The target is a UpxY family transcription antiterminator from Cytophagales.

Target sequence: MSWYVLYTKSRTEKVVADKLRERGIEVYCPLIKTKRKWSDRVKTVEEPLFRSYCFVNLEEQQRAQVFGVHGIVRYLFWMNKPAVVRDSEIDTIKRMLNEVDNNHIRVETFSSADRIKIKSGCFTDSEGKVISQQGKTLAVFIDSLQMVIKVDLSRTIVSI

Starting binder: QQEEEEEEEREFAIHQILKATRIYREARRLMRSGDSGFSREALEKIIEQARRIFLIGIRKLRQ

Computed backbone of the complex, before any changes:
Amino acid sequence: MSWYVLYTKSRTEKVVADKLRERGIEVYCPLIKTKRKWSDRVKTVEEPLFRSYCFVNLEEQQRAQVFGVHGIVRYLFWMNKPAVVRDSEIDTIKRMLNEVDNNHIRVETFSSADRIKIKSGCFTDSEGKVISQQGKTLAVFIDSLQMVIKVDLSRTIVSI
Amino acid sequence: QQEEEEEEEREFAIHQILKATRIYREARRLMRSGDSGFSREALEKIIEQARRIFLIGIRKLRQ
Repeated sequence: MSWYVLYTKSRTEKVVADKLRERGIEVYCPLIKTKRKWSDRVKTVEEPLFRSYCFVNLEEQQRAQVFGVHGIVRYLFWMNKPAVVRDSEIDTIKRMLNEVDNNHIRVETFSSADRIKIKSGCFTDSEGKVISQQGKTLAVFIDSLQMVIKVDLSRTIVSI
Repeated sequence: QQEEEEEEEREFAIHQILKATRIYREARRLMRSGDSGFSREALEKIIEQARRIFLIGIRKLRQ
């Protein structure tokens, strides 16, 4: 048996998981409590952590059987084959999620539309808008240049 | 067409999460073995970066 990844229609993840479990299939679909504004108050709801995805533990011969459940679109593919996730990798995901919850660790990241100031290098004191981030590389639209440049966070100090 | 772009971004994010998970697991394994050719400091940085990339991927999926 191996873990596979199902892509589901949005907002069906929990229903899909429940129906698969009713069919005797082991499913990993972690939920997170999210606060939603409802009228004049905030409500706590449980939402899937992995929106549009859930994990299923199956024998290879059982993979087609999931498509009897409404809301399942396809398997996630990697290099033209269904992506396979090992038991140890599922356990590792659970460990990393627990570490975040237990420590209230804040991962410092830049989102699209953040404004930053460059604090080192040849663009010191330049301001810009974050377009995207890939690892330690930011794509930043620099106001004074009217250009997008790539900033390497391992070599450049920036601040919000 | 915009829905296709959002789907592609989510697919990128789930792959990012899975790759970060694998890197995190391997780095922790190497740290425990103590005989990896990587310094403890290098492995700690790899683990921290993998955790960061994992959380970025989670955030992207939940947008």

All structures and binding effects described here are computed predictions, not measurements.

## Variant 1

The mutations F12->N + T21->V lie in the binder's first helix. F12 has no lasting target contact, while T21 sits against target E89, T92, I93 and M96. Predicted binding is stronger, and this becomes the working design. N12 stays free and V21 keeps the same neighbours. Replacing a hydroxyl with a methyl probably suits the nonpolar I93 and M96, though neither mutation is tested alone.

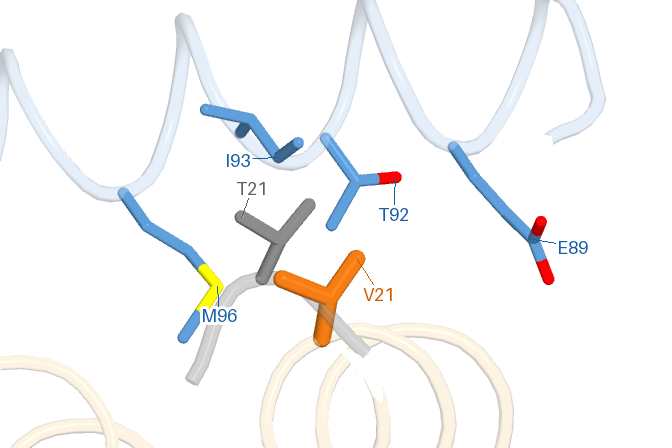
T21->V beside target E89, T92, I93 and M96, with the old side chain gray, the new one orange and target residues blue. Dashes in these pictures mark polar contacts in a single prediction; a bond that most other predictions lack is treated as absent in the text.

## Variant 2

In E7->W + R10->F + R59->V, binder E7 starts against target Y7 and ion-paired with R74; R10 grazes target S52 and Y53, and R59 rests on target H104. The set is expected to hurt and is dropped. W7 lies along target Y7, V73 and R74, while F10 and V59 make only glancing contact. The added hydrophobic surface may not repay the lost salt bridge.

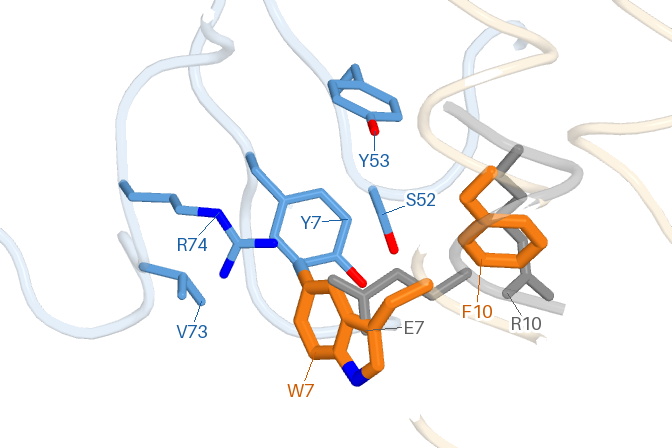
E7->W + R10->F near target Y7, S52, Y53, V73 and R74.

## Variant 3

L61->I + R62->A alters the end of the second helix. L61 contacts target F50 and Y53, and R62 forms salt bridges with target E47 and E108. Predicted affinity is about the same, so the working design stands. I61 retains both aromatic partners, and A62 hydrogen-bonds through its backbone to target R51 and R106. The arginine's salt bridges appear dispensable.

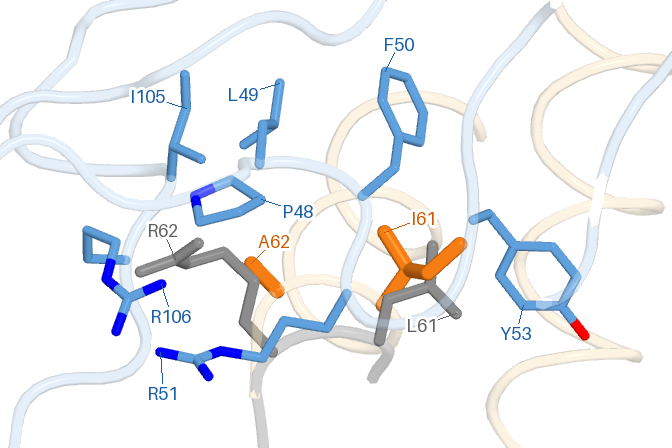
L61->I + R62->A near target L49, F50, R51, Y53 and R106.

## Variant 4

Before I17->F + K60->T + Q63->N, binder I17 meets target F50, K60 brushes target S154, and Q63 leans on target K136. Predicted binding is weaker, and the mutations are discarded. F17 reaches target I93 as well as F50, but T60 and N63 lose their predecessors' contacts. Either those losses or the bulkier ring could be responsible.

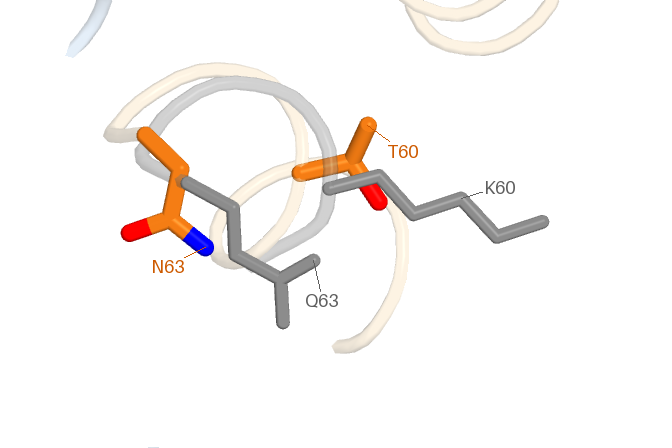
K60->T + Q63->N, with the old binder laid onto the new pose and no target residue close enough to draw.

## Variant 5

R22->D + I56->H + R59->Y spans both helices. R22 pairs with target E89 and hydrogen-bonds to the V84 backbone, I56 has no stable partner, and R59 touches target H104. The combination is predicted to weaken binding and is not kept. The pose shifts, and neither H56 nor Y59 holds a contact. D22 puts a negative charge beside target E89, plausibly turning attraction into repulsion.

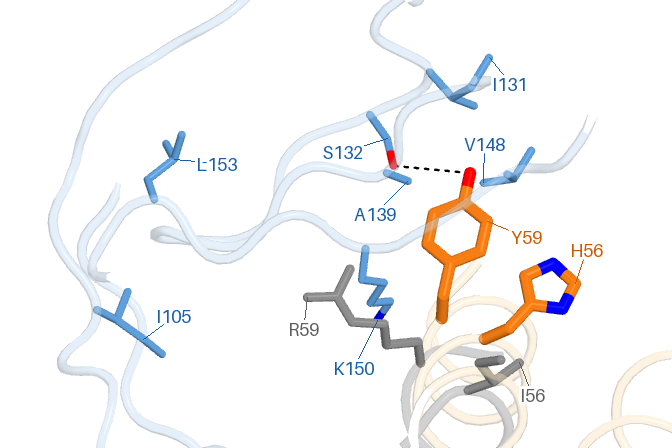
I56->H + R59->Y near target I105, I131, K150 and L153.

## Variant 6

R10->K + R25->K + L55->V shortens each side chain. R10 skims target S52 and Y53, R25 hydrogen-bonds to target S88, and L55 lies against target V100, H104 and I105. Predicted affinity is higher, and this becomes the working design. K10 hydrogen-bonds to target S52, while K25 keeps the S88 bond and adds contact with E89. V55 trades target I105 for I157, and binder R59 now rests on I105. The smaller residues may fit more closely, but their contributions cannot be separated.

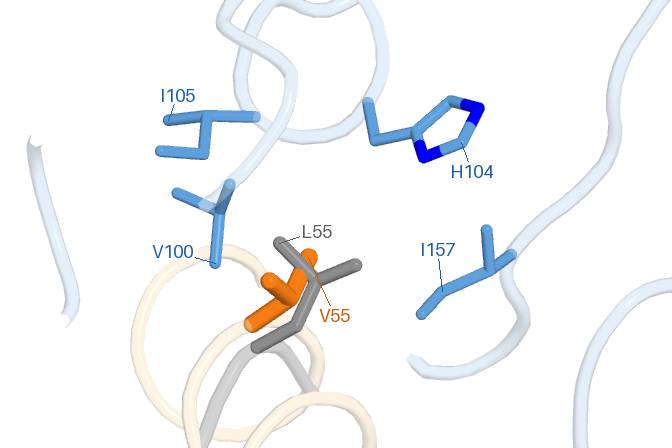
L55->V among target V100, H104, I105 and I157.

## Variant 7

With I14->M + K19->E, the binder replaces an isoleucine against target Y53 and L76 and a lysine just within reach of target W78. Predicted binding is essentially unchanged, and neither is adopted. The longer, flexible M14 extends to target F55, and E19 settles against W78. These extra contacts seem to add little.

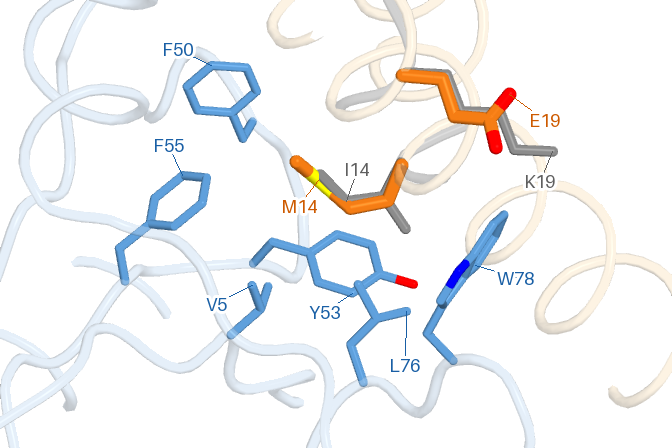
I14->M + K19->E near target Y53, F55, L76 and W78.

## Variant 8

I14->M + R32->E pairs the same substitution beside target Y53 and L76 with a charge reversal at a position lacking steady contact. The pair is expected neither to help nor to hurt and is set aside. E32 only grazes target R95. M14 reaches target F55 while binder L18 loses it, suggesting that packing is redistributed rather than increased.

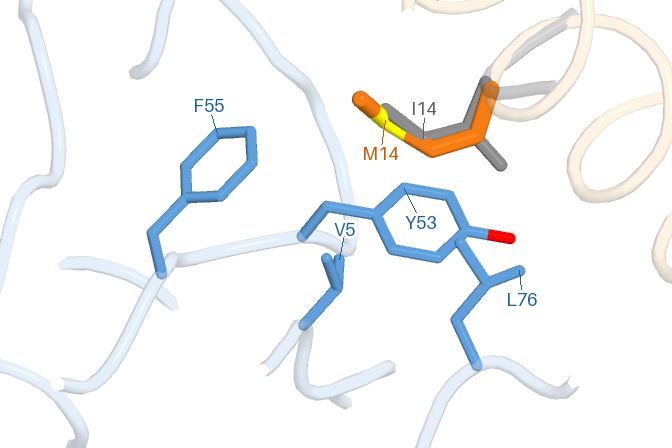
I14->M beside target V5, Y53, F55 and L76.

## Variant 9

In I14->M + R62->W, I14 again starts on target Y53 and L76. R62 pairs with target E47 and contacts L49, but lies near the like-charged target R36 and R51. Predicted affinity holds level, and the working design is retained. M14 adds target F50 and F55, and W62 spreads over target I32, E47, R51 and V107. New packing and relief from repulsion may offset the lost salt bridge.

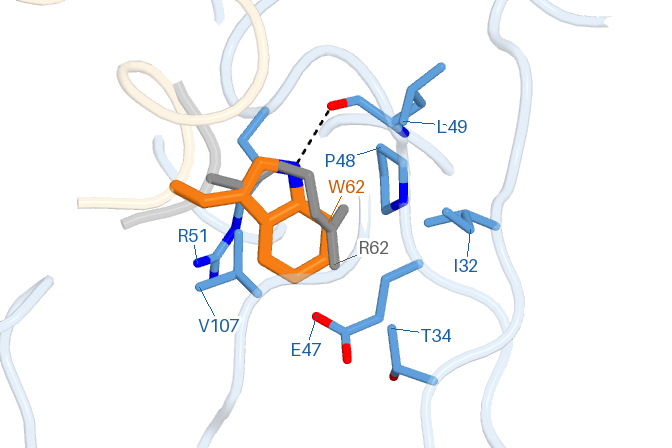
R62->W near target I32, E47, L49, R51 and V107.

## Variant 10

K25->R + R59->K swaps basic residues. K25 hydrogen-bonds to target S88, and R59 to the backbone of target H104 and L153. There is no appreciable change in predicted binding, so the swap is not kept. R25 preserves the S88 bond, and K59 preserves the H104 bond but not that to L153. Either basic side chain appears adequate at both sites.

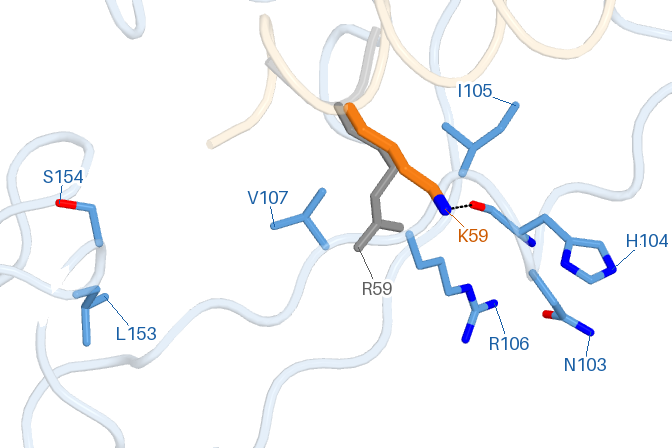
R59->K near target H104, I105 and L153.

## Variant 11

E11->D + F54->Y changes a glutamate touching target L76 and a phenylalanine set against target I93, M96 and L97. Predicted affinity is similar, and both original residues stay. D11 bonds with target Y53 and R74, while Y54 hydrogen-bonds to the target I93 backbone and still contacts M96 and L97. The cost of shedding water may cancel the value of these polar bonds.

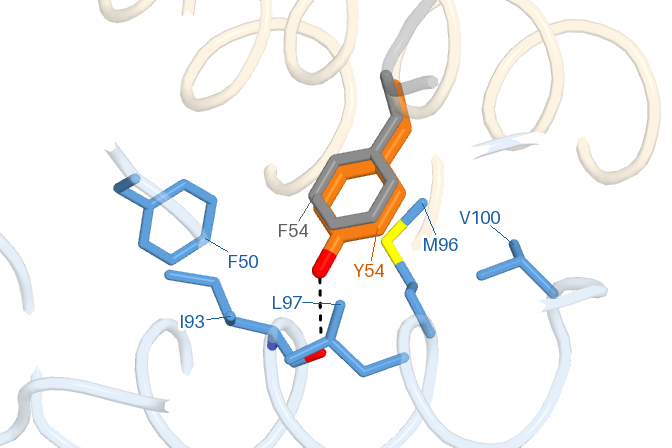
F54->Y among target F50, I93, M96 and L97.

## Variant 12

E9->K + A50->V involves a binder glutamate with no regular partner and an alanine that brushes target M96. Predicted binding stays much as it was, and the pair is dropped. K9 remains free and V50 still only skims M96, so both positions are probably peripheral.

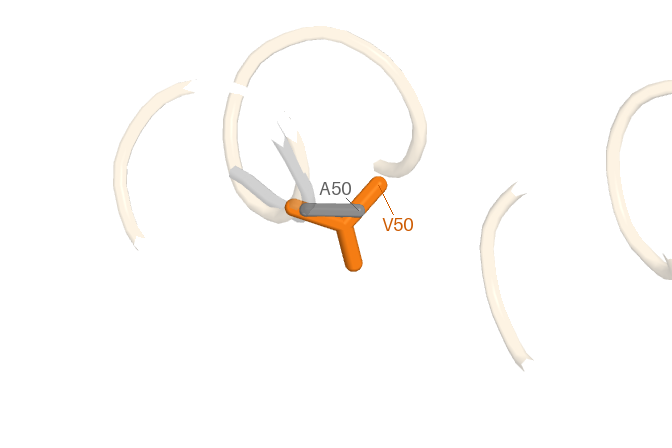
A50->V, with no target residue close enough to draw.

## Variant 13

Ahead of R22->I + V55->T, R22 bonds with target E89 and the V84 backbone, and V55 contacts target V100, H104 and I157. The expected effect is neutral, and the working design stands. I22 merely rests on E89, and T55 keeps only H104. Binder K25 takes over the salt bridge to E89, which may compensate.

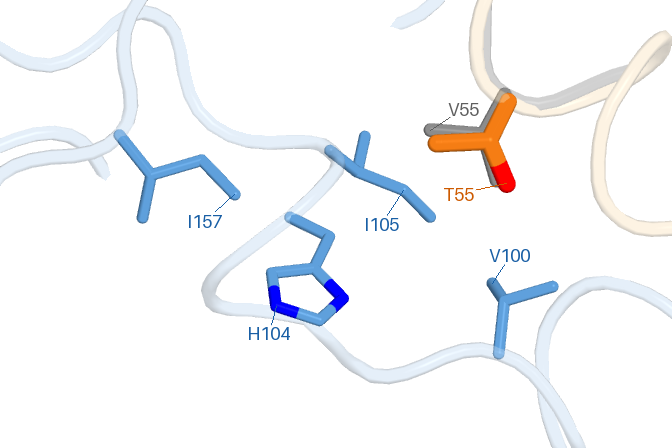
V55->T near target V100, H104, I105 and I157.

## Variant 14

R59->V + R62->K removes arginines bonded to the target backbone, R59 at H104 and L153 and R62 at P48; R62 also pairs with target E47. Predicted affinity is comparable, and neither mutation is carried forward. V59 contacts target V107, and K62 keeps the P48 bond without the salt bridge or the nearby like charges. This tolerance suggests that valine 59 was not the main problem in variant 2.

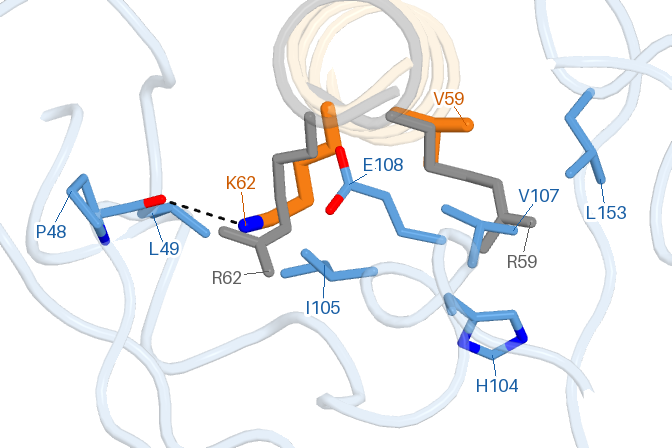
R59->V + R62->K near target P48, L49, H104, V107 and L153.

## Variant 15

In R51->I + R52->Q, binder R51 begins ion-paired with target E99, and binder R52 touches target I157 and bonds to the K119 backbone. The pair leaves predicted binding about level and is not adopted. I51 lies against target M96 and E99, while Q52 bonds to the target R155 backbone instead. Binder R28 now pairs with E99, perhaps replacing the lost attraction.

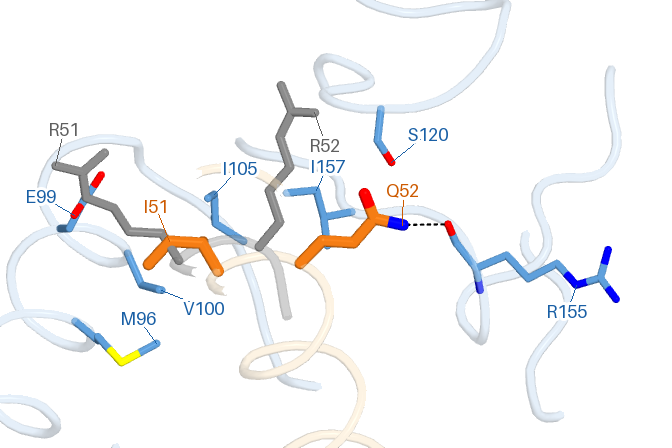
R51->I + R52->Q near target M96, E99, R155 and I157.

## Variant 16

I14->F + H15->V + V21->H alters the contact face of the first helix. I14 meets target Y53 and L76; H15 contacts target L76 and W78 and bonds to the F77 backbone; V21 sits against target E89, T92, I93 and M96. Predicted binding is far weaker, and the variant is rejected. No reliable bound structure emerges, so contacts cannot explain the result. A large, polar histidine might fit poorly in the valine's site, though the other mutations could also contribute.

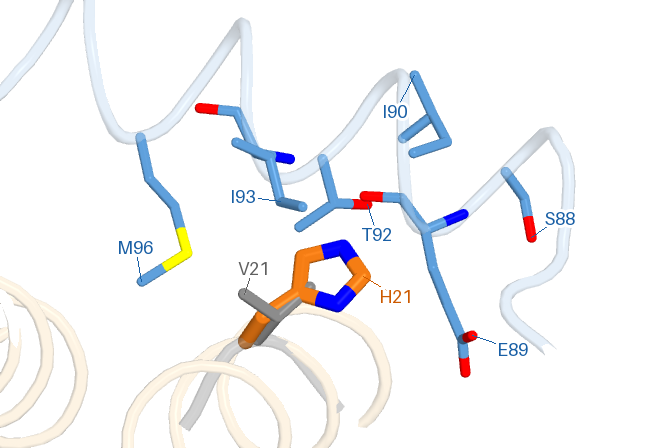
V21->H near target E89, T92, I93 and M96, with the variant laid onto the earlier design's pose.

## Variant 17

K10->D + H15->W + Y24->K replaces residues that hydrogen-bond to target S52, the F77 backbone and E99, respectively. Y24 also covers target T92, R95 and M96. Predicted affinity is lower, so the working design remains. D10 and K24 form salt bridges with target R51 and E99, but K24 gives up T92 and R95. W15 contacts target L76, W78 and A83 without the backbone bond. The new ion pairs may not make up for the tyrosine's broad packing.

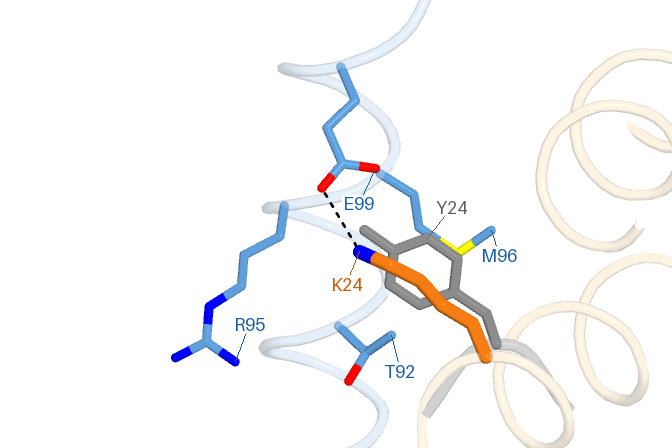
Y24->K near target T92, R95, M96 and E99.

## Variant 18

For E44->R + R52->A + R62->W, E44 starts without a steady partner, R52 engages target K119 and I157, and R62 engages target E47, P48 and L49. No real shift in binding is predicted, and the set is left behind. R44 stays free, A52 only brushes target S120 and I157, and W62 covers target I32, E47, R51 and R106. Neither lost arginine appears essential.

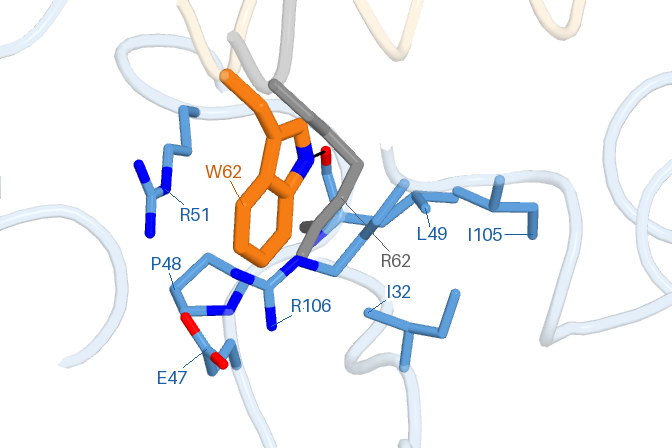
R62->W near target I32, E47, L49, R51 and R106.

## Variant 19

I14->M + H15->L + R62->W changes I14 beside target Y53 and L76, H15 beside target L76, F77 and W78, and R62 beside target E47 and L49. Predicted binding matches that of the working design, which is retained. M14 adds target F50 and F55, and W62 contacts target I32, T34, E47 and R51. L15 keeps L76 and W78 without bonding to F77, suggesting that this hydrogen bond is optional.

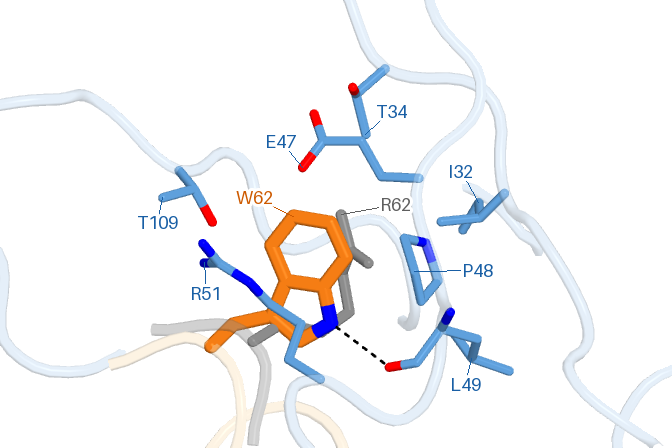
R62->W near target I32, T34, E47, L49 and R51.

## Final design

The best predicted binder is variant 6, carrying R10->K + F12->N + T21->V + R25->K + L55->V.

Final sequence: QQEEEEEEEKENAIHQILKAVRIYKEARRLMRSGDSGFSREALEKIIEQARRIFVIGIRKLRQ

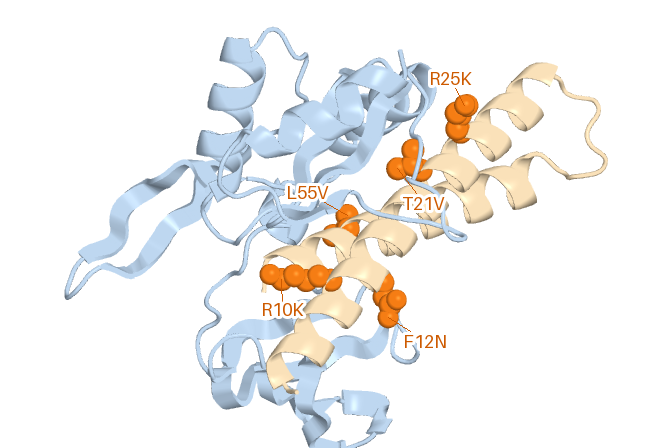
The final complex, with the target pale blue, the binder pale orange and side chains that differ from the start as orange spheres.

## What the predictions favor

The predictions favor a largely hydrophobic face spanning both helices. Binder I14, I17, L18, I58 and L61 cover target L49, F50, Y53, F55, L76 and V85, while V21 and F54 meet target I93 and M96. Small nonpolar residues suit positions 21 and 55, although threonine is tolerated at 55. Position 14 accepts methionine, 54 tyrosine, and 15 histidine or leucine against target L76 and W78. Tyrosine at 24 provides both packing and a hydrogen bond to target E99.

Around this core, the best design places lysine at 10 near target S52 and basic residues at 22 and 25 near target S88 and E89. Binder arginines 51, 52, 59 and 62 are replaceable, and extra contacts alone do not ensure higher predicted affinity.

The predictions argue against an acid at 22 facing target E89, bulky aromatics at 7, 10, 15 or 17, and lysine at 24. The combination I14->F + H15->V + V21->H is the most strongly disfavored. Because every variant combines mutations, these single-position preferences remain inferences.